# A nanobody against Cupriavidus carbonic anhydrase

The target is carbonic anhydrase from Cupriavidus.

Target sequence: MEVVKRLILENRAWASETLARDPEGFARLSAGQAPAVLWIGCSDSRVPAELITNAEPGDFFVHRNIANLVVEHDPSLMSVLQYAVEVLKVDNIIVCGHRGCGGVRAALARVPDLPHVDARLDSLRQVYRHHCRELDALPDDDARVERLVELNAVAQVERLAALPLIRQAWDNGRPLQLHAWVYDLHTGLLDQRHSIAPAPASALAA

Starting nanobody, numbered sequentially rather than by an antibody scheme: EVQLVESGGGVVQPGGSLRLSCVASRITFRPLAMAWYRQTPGNQRDWLATILGDRWKQYADSVKGRFTVSRDNAKNTVYLQMNSLRPEDTALYYCRDPLHDYWGQGTLVTVSS

The two are predicted to dock like this:
Amino acid sequence: MEVVKRLILENRAWASETLARDPEGFARLSAGQAPAVLWIGCSDSRVPAELITNAEPGDFFVHRNIANLVVEHDPSLMSVLQYAVEVLKVDNIIVCGHRGCGGVRAALARVPDLPHVDARLDSLRQVYRHHCRELDALPDDDARVERLVELNAVAQVERLAALPLIRQAWDNGRPLQLHAWVYDLHTGLLDQRHSIAPAPASALAA
Amino acid sequence: EVQLVESGGGVVQPGGSLRLSCVASRITFRPLAMAWYRQTPGNQRDWLATILGDRWKQYADSVKGRFTVSRDNAKNTVYLQMNSLRPEDTALYYCRDPLHDYWGQGTLVTVSS
């Protein structure tokens, strides 16, 4: 059976089983969406946001790209970000990297035969250069790559925090929190590396 | 300052083999990635191969199956084994640390009958 035809059959089975478990579920979803989270993850097929968090349809607004990058000149990312913040009014944005990321290895290898991938990964090479003293001091090559995965997730959250869109949301009093997570393919567990929250309103008291 | 020095170039007949070496000197760390490029007159440098760590290797389609990259970390040396050489492989060959953007001066390979 062709893969595409099998996927349609599996979808029909899934819809029937879902309806049997929750007869009103599809009707509720068709009324609109109100996700609490924007997930910015890697395109890696092994890291599906909803499955690894036991989430349901409608729980996440999702963007994925190679190496979970935040690039201000990327209209695909920026449109998702604007809609999540200004229309859906999510209170949490998660940048989730993962261990063993092929995009991280590709950036470090610099494979010019993939020009679209290579150009996108300049952002990640900048993260390496910013942290090169720490990374070059690590004796184990796998440790260097895995540390860069962590530093990248943190760096992308820091880039989010600097975006005018995010700063304006905070200036308007939004309780928007930014999180850097790393998923471990060996354990199935999420590791929280960093969080950025708005300054408390009472911080102006002298 | 880091210095990359290529060697092993020379003149070889078509079908022959050469092994290029690239030694990193004045370096206080082991480069995570090392790459080989080549350049013909009037053209840009073409990427050939990259080694990341000890095991992860990538090759340009033009050299896949004929060229092998390897390294000896104890000597801070990276190698390019070139087999089944063709006249179009004639070029100046460079090694590079792509993460720190260090380049060698190049070694000339000439493949002619």

All structures and binding outcomes here are computer predictions, not measurements.

## Step 1: Arg30Pro, Gly53Asn and Leu99Ile

When Arg30Pro, Gly53Asn and Leu99Ile are modeled together, the complex is destabilized. The binder's Arg30, in CDR1, starts with a salt bridge to target Asp141 and hydrogen bonds to target Pro139 and Arg144. Gly53 in CDR2 grazes target Asp141, and Leu99 in CDR3 rests on target Leu108 and Tyr128. Proline removes a charge and constrains the backbone, but the variant has no reliable pose, and no single replacement can be blamed.

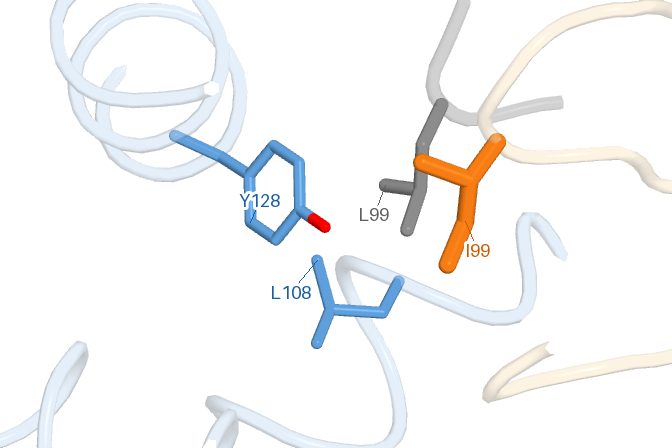
Leu99Ile beside target Leu108 and Tyr128, with the old side chain gray, the new one orange and target residues blue. Throughout, dashed lines are the polar contacts of just the one model drawn; the description keeps to bonds found in a majority of the models.

## Step 2: Arg96Ser and Leu99His

The affinity of the Arg96Ser, Leu99His variant is estimated to be lower than that of the working design, still the starting sequence. Serine removes a CDR3 charge close to target Arg110, while histidine brings a polar ring to the greasy patch at target Leu108 and Tyr128. The second effect may outweigh any relief from repulsion, although the placement is too uncertain to tell.

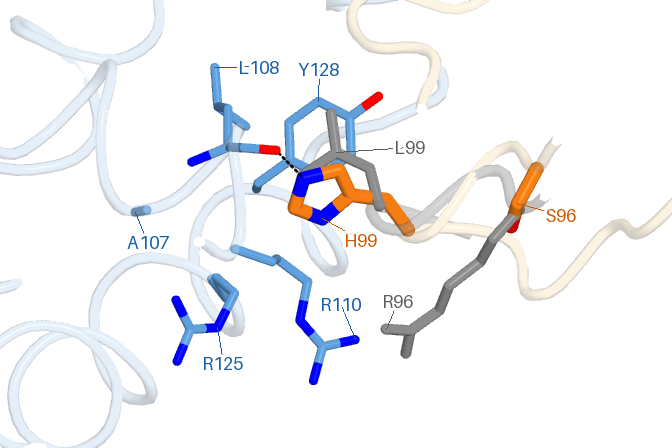
Arg96Ser and Leu99His near target Leu108, Arg110 and Tyr128.

## Step 3: Leu32Phe

Leu32Phe may render the binder less potent at binding the target. Leu32, in CDR1, lies against target Asp141 and Arg144. With phenylalanine no dependable pose emerges, perhaps because the larger ring does not fit this arrangement of loops.

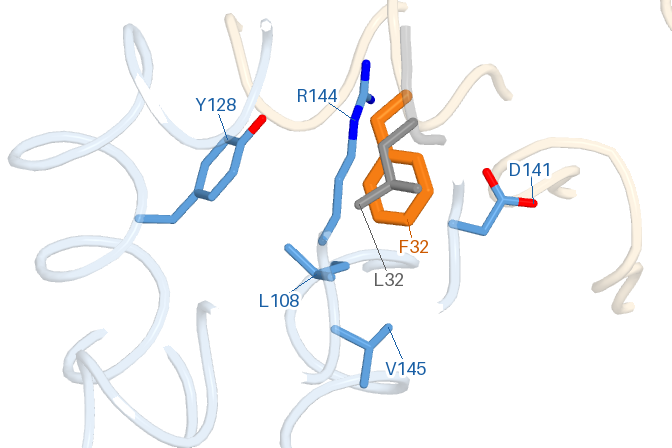
Leu32Phe among target Leu108, Tyr128, Asp141, Arg144 and Val145.

## Step 4: Thr50Glu

For Thr50Glu, the computed verdict is detrimental. Thr50 in CDR2 sits against target Ala109 and hydrogen-bonds to its backbone. The variant cannot be placed with confidence; a long, charged glutamate probably suits this close contact less than a short hydroxyl side chain.

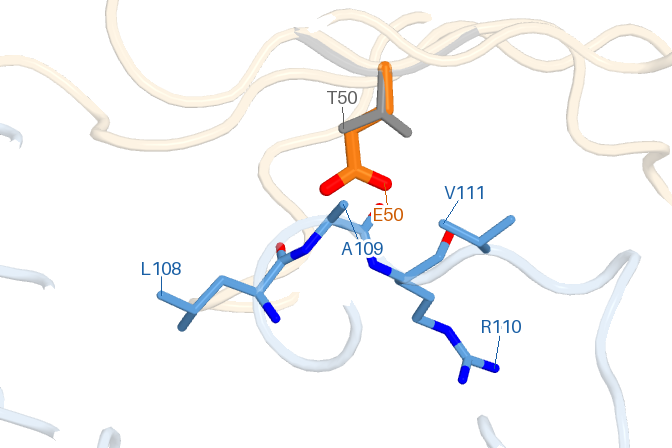
Thr50Glu laid onto the earlier design's pose, near target Ala109 and Arg110.

## Step 5: Leu32Phe, Pro98Asn and His100Phe

With Leu32Phe, Pro98Asn and His100Phe, the variant is predicted to bind far more tightly than the working design, and all three are carried forward.

The pose shifts. Phe32 keeps leucine's contacts with target Asp141 and Arg144 and also reaches target Leu108, Tyr128 and Val145, a largely hydrophobic cluster on the helices. In CDR3, Pro98 only leaned on target Arg110. Asn98 keeps that contact and hydrogen-bonds to the backbone of target Leu108 and Ala109, and through its own backbone to Arg110. Phe100 gives up histidine's hydrogen bond to target Asp136 and lies against target Arg129.

Elsewhere, the binder's Ala33 meets target Leu108, Leu52 meets target Ala109, and the Asp54 backbone bonds to target Asp141. Arg30 loses its bonds to target Pro139 and Arg144, and framework Trp47 leaves target Pro112.

Leu32Phe alone was unfavorable, so the gain requires at least one of its companions. Asparagine, unlike proline, can donate hydrogen bonds and may help seat the ring, but the contributions are not separated.

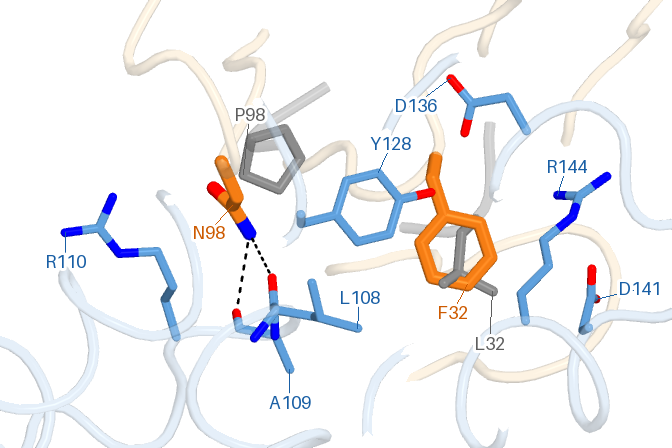
Leu32Phe and Pro98Asn with target Leu108, Ala109, Arg110, Tyr128, Asp141 and Arg144.

## Step 6: Gln58Leu

Carrying Gln58Leu, the binder is expected to attach about as firmly as before, and Gln58 stays. This CDR2 residue only brushes target Val111, and leucine merely skims Val111 and Ala109. The binder's Trp56 trades target Ala109 for Val145. Position 58 seems too peripheral for added hydrophobicity to matter.

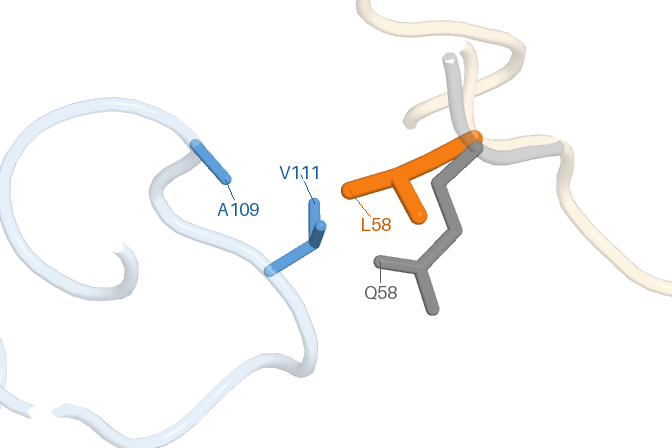
Gln58Leu near target Ala109 and Val111.

## Step 7: Ala33Ile and Arg96Lys

Modeling Ala33Ile with Arg96Lys strongly destabilizes the complex and leaves no credible pose. Ala33 in CDR1 already touches target Leu108, so a branched isoleucine may crowd it. Lysine preserves the positive charge near target Arg110 and looks the milder change, though neither is tested alone.

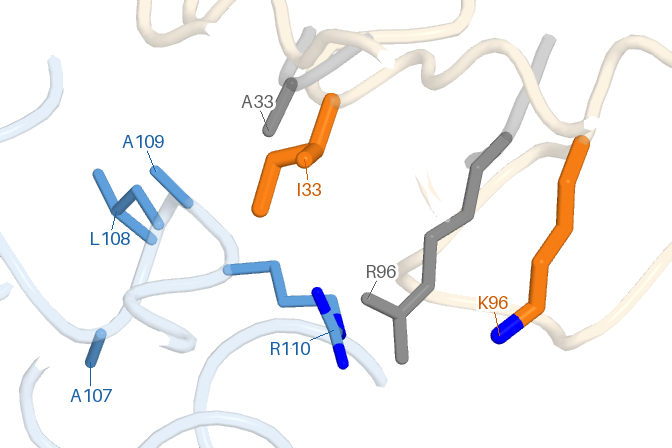
Ala33Ile and Arg96Lys near target Leu108, Ala109 and Arg110.

## Step 8: Leu99Ile

The Leu99Ile variant's affinity is estimated to be higher than the working design's, and it takes over that role. Isoleucine retains the packing on target Leu108 and Tyr128 and the backbone hydrogen bond to target Arg129, while its side chain exchanges target Arg125 for Arg129. The binder's Arg30 also gains a bond to the backbone of target Asp136.

The two side chains are equal in size, so branching nearer the backbone presumably gives a better fit. This replacement was also part of step 1, a reminder that a group's outcome does not judge each member.

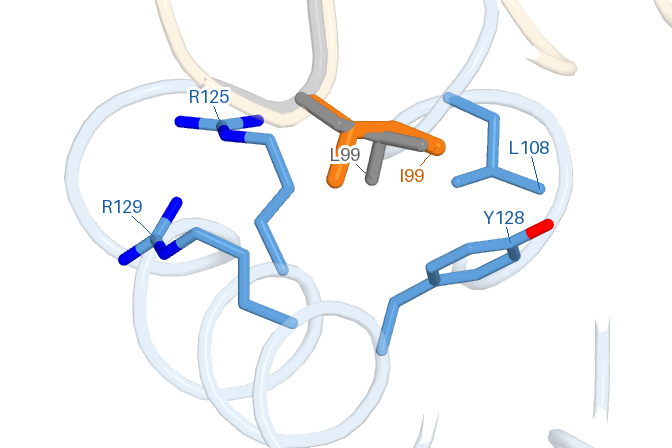
Leu99Ile with target Leu108, Arg125, Tyr128 and Arg129.

## Step 9: Ile99Tyr

Ile99Tyr is predicted to render the binder much less potent. Isoleucine nestles among target Leu108, Tyr128 and Arg129, whereas the tyrosine variant finds no convincing position. A long ring with a polar tip is probably too much for this site.

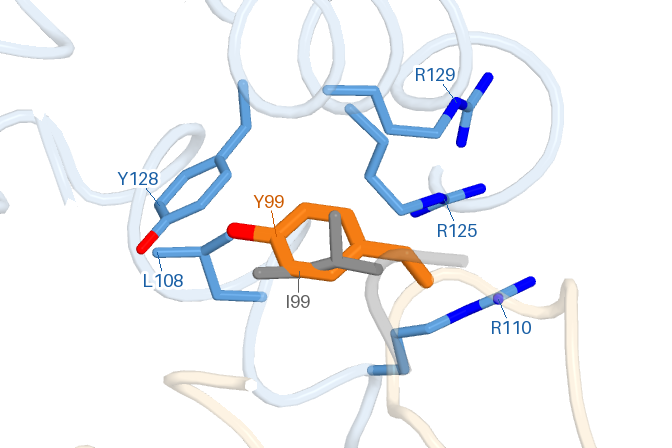
Ile99Tyr laid onto the earlier design's pose, near target Leu108, Tyr128 and Arg129.

## Step 10: Ala33Gly

For Ala33Gly, the computed verdict is inconsequential, and alanine stays. Without the binder's methyl group, contact with target Leu108 becomes faint. That packing apparently contributes little.

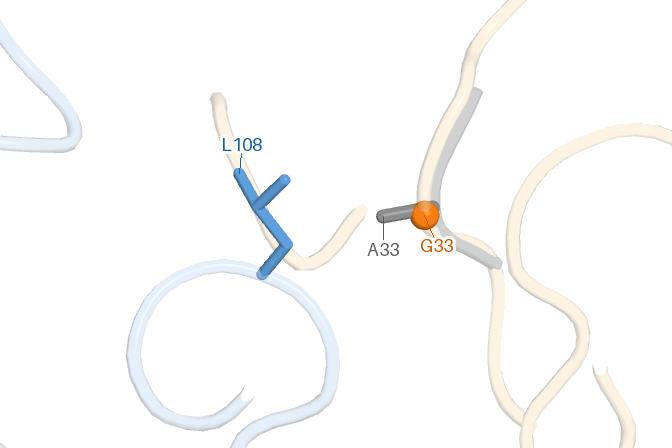
Ala33Gly beside target Leu108.

## Step 11: Ala33Leu and Asp54Ser

The variant with Ala33Leu and Asp54Ser may well bind far less tightly than the working design, and its pose is unresolved. Leucine adds bulk against target Leu108, as isoleucine did in step 7. Serine removes a CDR2 negative charge near target Asp141. Crowding is a plausible cause, but this pair alone cannot establish it.

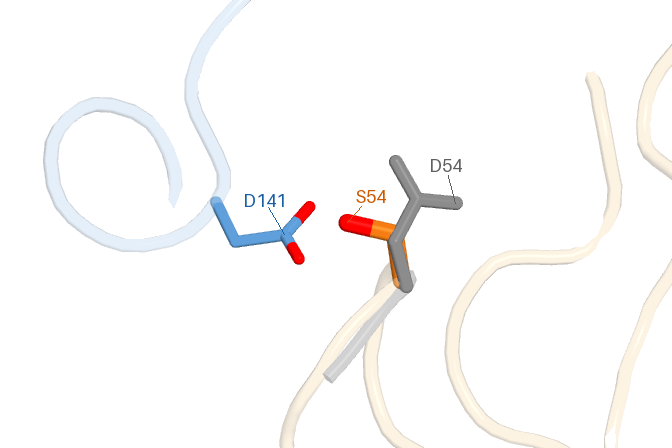
Asp54Ser laid onto the earlier design's pose, beside target Asp141.

## Step 12: Asp54Ser

Carrying only Asp54Ser, the binder is expected to attach with about equal firmness, so Asp54 stays. Its hydrogen bond to target Asp141 comes from the backbone and survives the replacement, while removing the like charge brings no evident benefit. This points to Ala33Leu as the main problem in step 11.

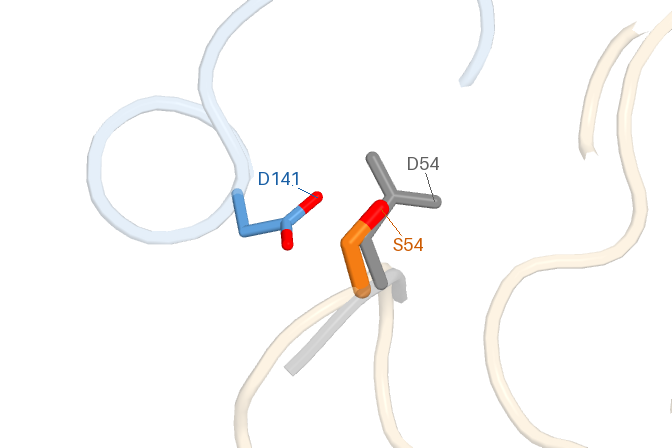
Asp54Ser beside target Asp141.

## Step 13: Asn98Glu

When Asn98Glu is modeled, the complex is greatly destabilized, with no trustworthy pose. An acid near target Arg110 might seem attractive, but the binder's Asn98 bonds to the backbone of target Leu108 and Ala109, where a helix ends. Glutamate is longer and its charged side chain cannot donate hydrogen bonds, so it probably forfeits that anchor.

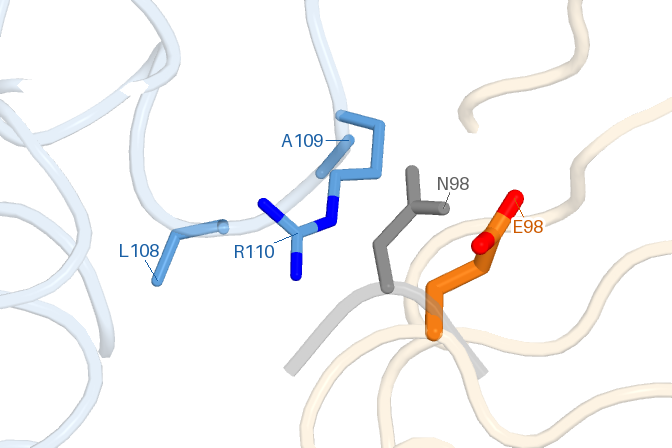
Asn98Glu with target Leu108, Ala109 and Arg110.

## Step 14: Phe29Tyr, Arg30Ser and Phe100Gly

With Phe29Tyr, Arg30Ser and Phe100Gly, affinity is estimated to fall below that of the working design. In CDR1, the ring at position 29 moves from target Asp136 to Arg129 and Cys132. Ser30 packs on target Asp136 and bonds to it through its own backbone, without arginine's like charge near target Arg144.

Gly100 hardly reaches target Arg129, whereas Phe100 covered both it and Cys132. Losing that ring is a reasonable explanation, though the replacements are not separated.

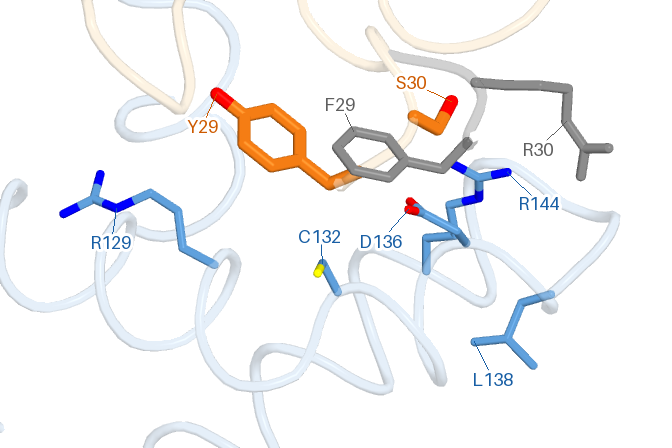
Phe29Tyr and Arg30Ser near target Arg129, Cys132, Asp136 and Arg144.

## Step 15: Phe29Tyr and Ala33Gly

Phe29Tyr with Ala33Gly may render the binder more potent than the working design, and both are carried forward. Tyr29 only grazes target Cys132 and Asp136, and Gly33 has little contact with target Leu108. The binder's Arg30, however, gains packing and a hydrogen bond from its own backbone to target Asp136.

Ala33Gly alone was neutral, which implicates tyrosine, by itself or together with glycine. Their own contacts do not explain the gain; a small resettling of CDR1 might.

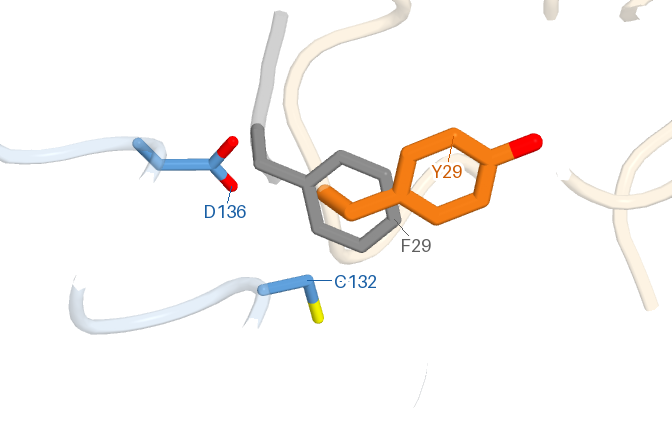
Phe29Tyr near target Cys132 and Asp136.

## Step 16: Asp54Ser

For Asp54Ser on the updated working design, the computed verdict is inconsequential, and it is not kept. The binder's backbone bond to target Asp141 again persists, suggesting that it matters little which of these side chains is present.

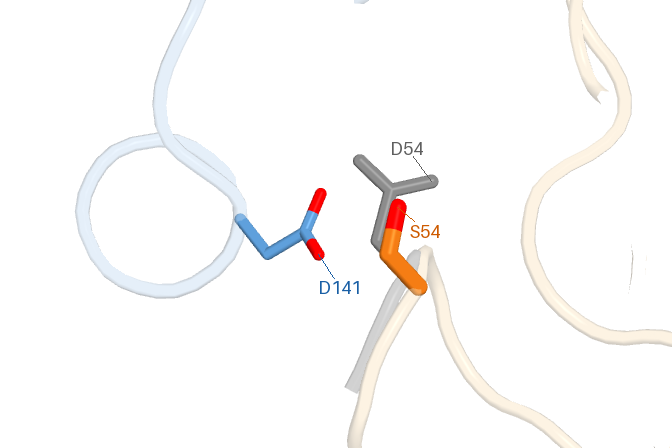
Asp54Ser next to target Asp141.

## Step 17: Leu52Asp and Asn98Glu

The variant with Leu52Asp and Asn98Glu may well bind much less tightly than the working design, and it has no reliable pose. Aspartate puts a charge where CDR2's Leu52 covers the nonpolar target Leu108 and Ala109, while glutamate replaces the amide bonded to their backbone. Asn98Glu was very damaging alone, so any additional cost of Leu52Asp is unknown.

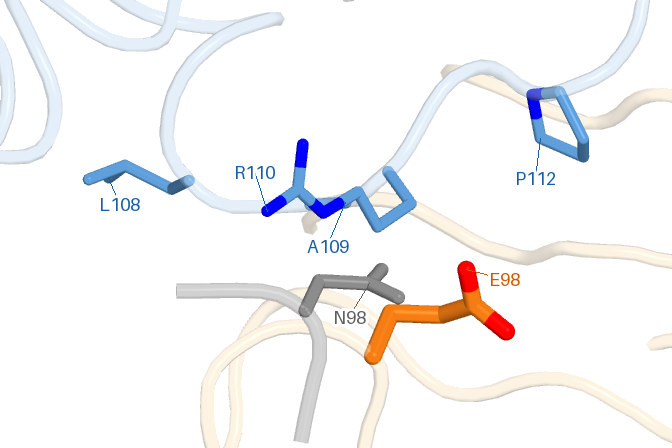
Asn98Glu near target Leu108, Ala109, Arg110 and Pro112.

## Step 18: Ile99Gly

Carrying Ile99Gly, the binder is predicted to attach far less firmly, and its placement becomes uncertain. Glycine removes the side chain that packs on target Leu108 and Tyr128 and may loosen CDR3. Together with the tyrosine result, this suggests that the site needs filling, but not overfilling.

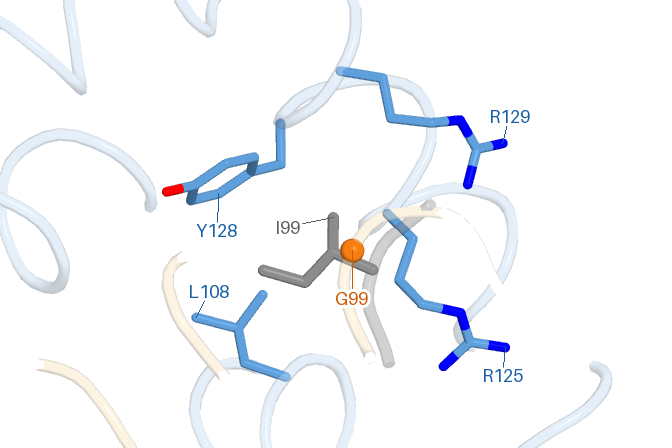
Ile99Gly laid onto the earlier design's pose, near target Leu108, Tyr128 and Arg129.

## The final design and what the target favors

The best design comes from step 15 and carries Phe29Tyr, Leu32Phe, Ala33Gly, Pro98Asn, Leu99Ile and His100Phe. It is predicted to bind far better than the start, with a confidently modeled interface.

Final sequence: EVQLVESGGGVVQPGGSLRLSCVASRITYRPFGMAWYRQTPGNQRDWLATILGDRWKQYADSVKGRFTVSRDNAKNTVYLQMNSLRPEDTALYYCRDNIFDYWGQGTLVTVSS

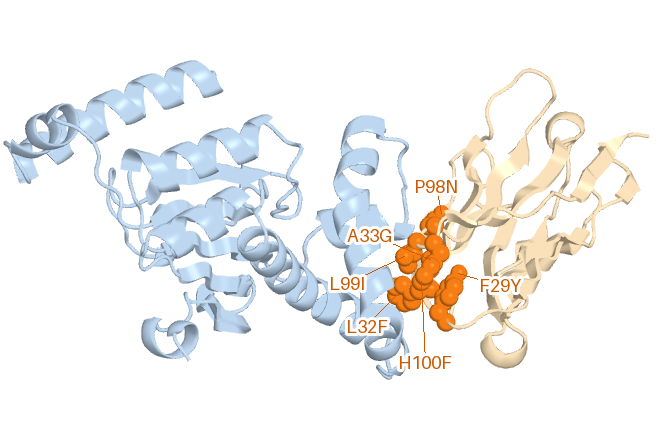
The whole final complex, with the target pale blue, the binder pale orange and side chains that differ from the start as orange spheres.

The predictions favor hydrophobic cover around target Leu108 and Tyr128: a medium, branched side chain at binder position 99, ideally isoleucine, and phenylalanine at 32, provided it comes with the CDR3 changes. Phe100 extends that cover over target Arg129 and Cys132, and Leu52 and Trp56 meet target Ala109.

They also favor short, neutral hydrogen-bond donors, Asn98 and Thr50, against the target backbone at Leu108 and Ala109. Around this core, the binder's Asp101 forms a salt bridge with target Arg110, and Arg30 holds target Asp136. Tyr29 is favored alongside Gly33, while positions 54 and 58 tolerate the replacements tried.

The predictions argue against glutamate at binder positions 50 or 98, tyrosine or glycine at 99 and, on less direct evidence, anything bulky at 33.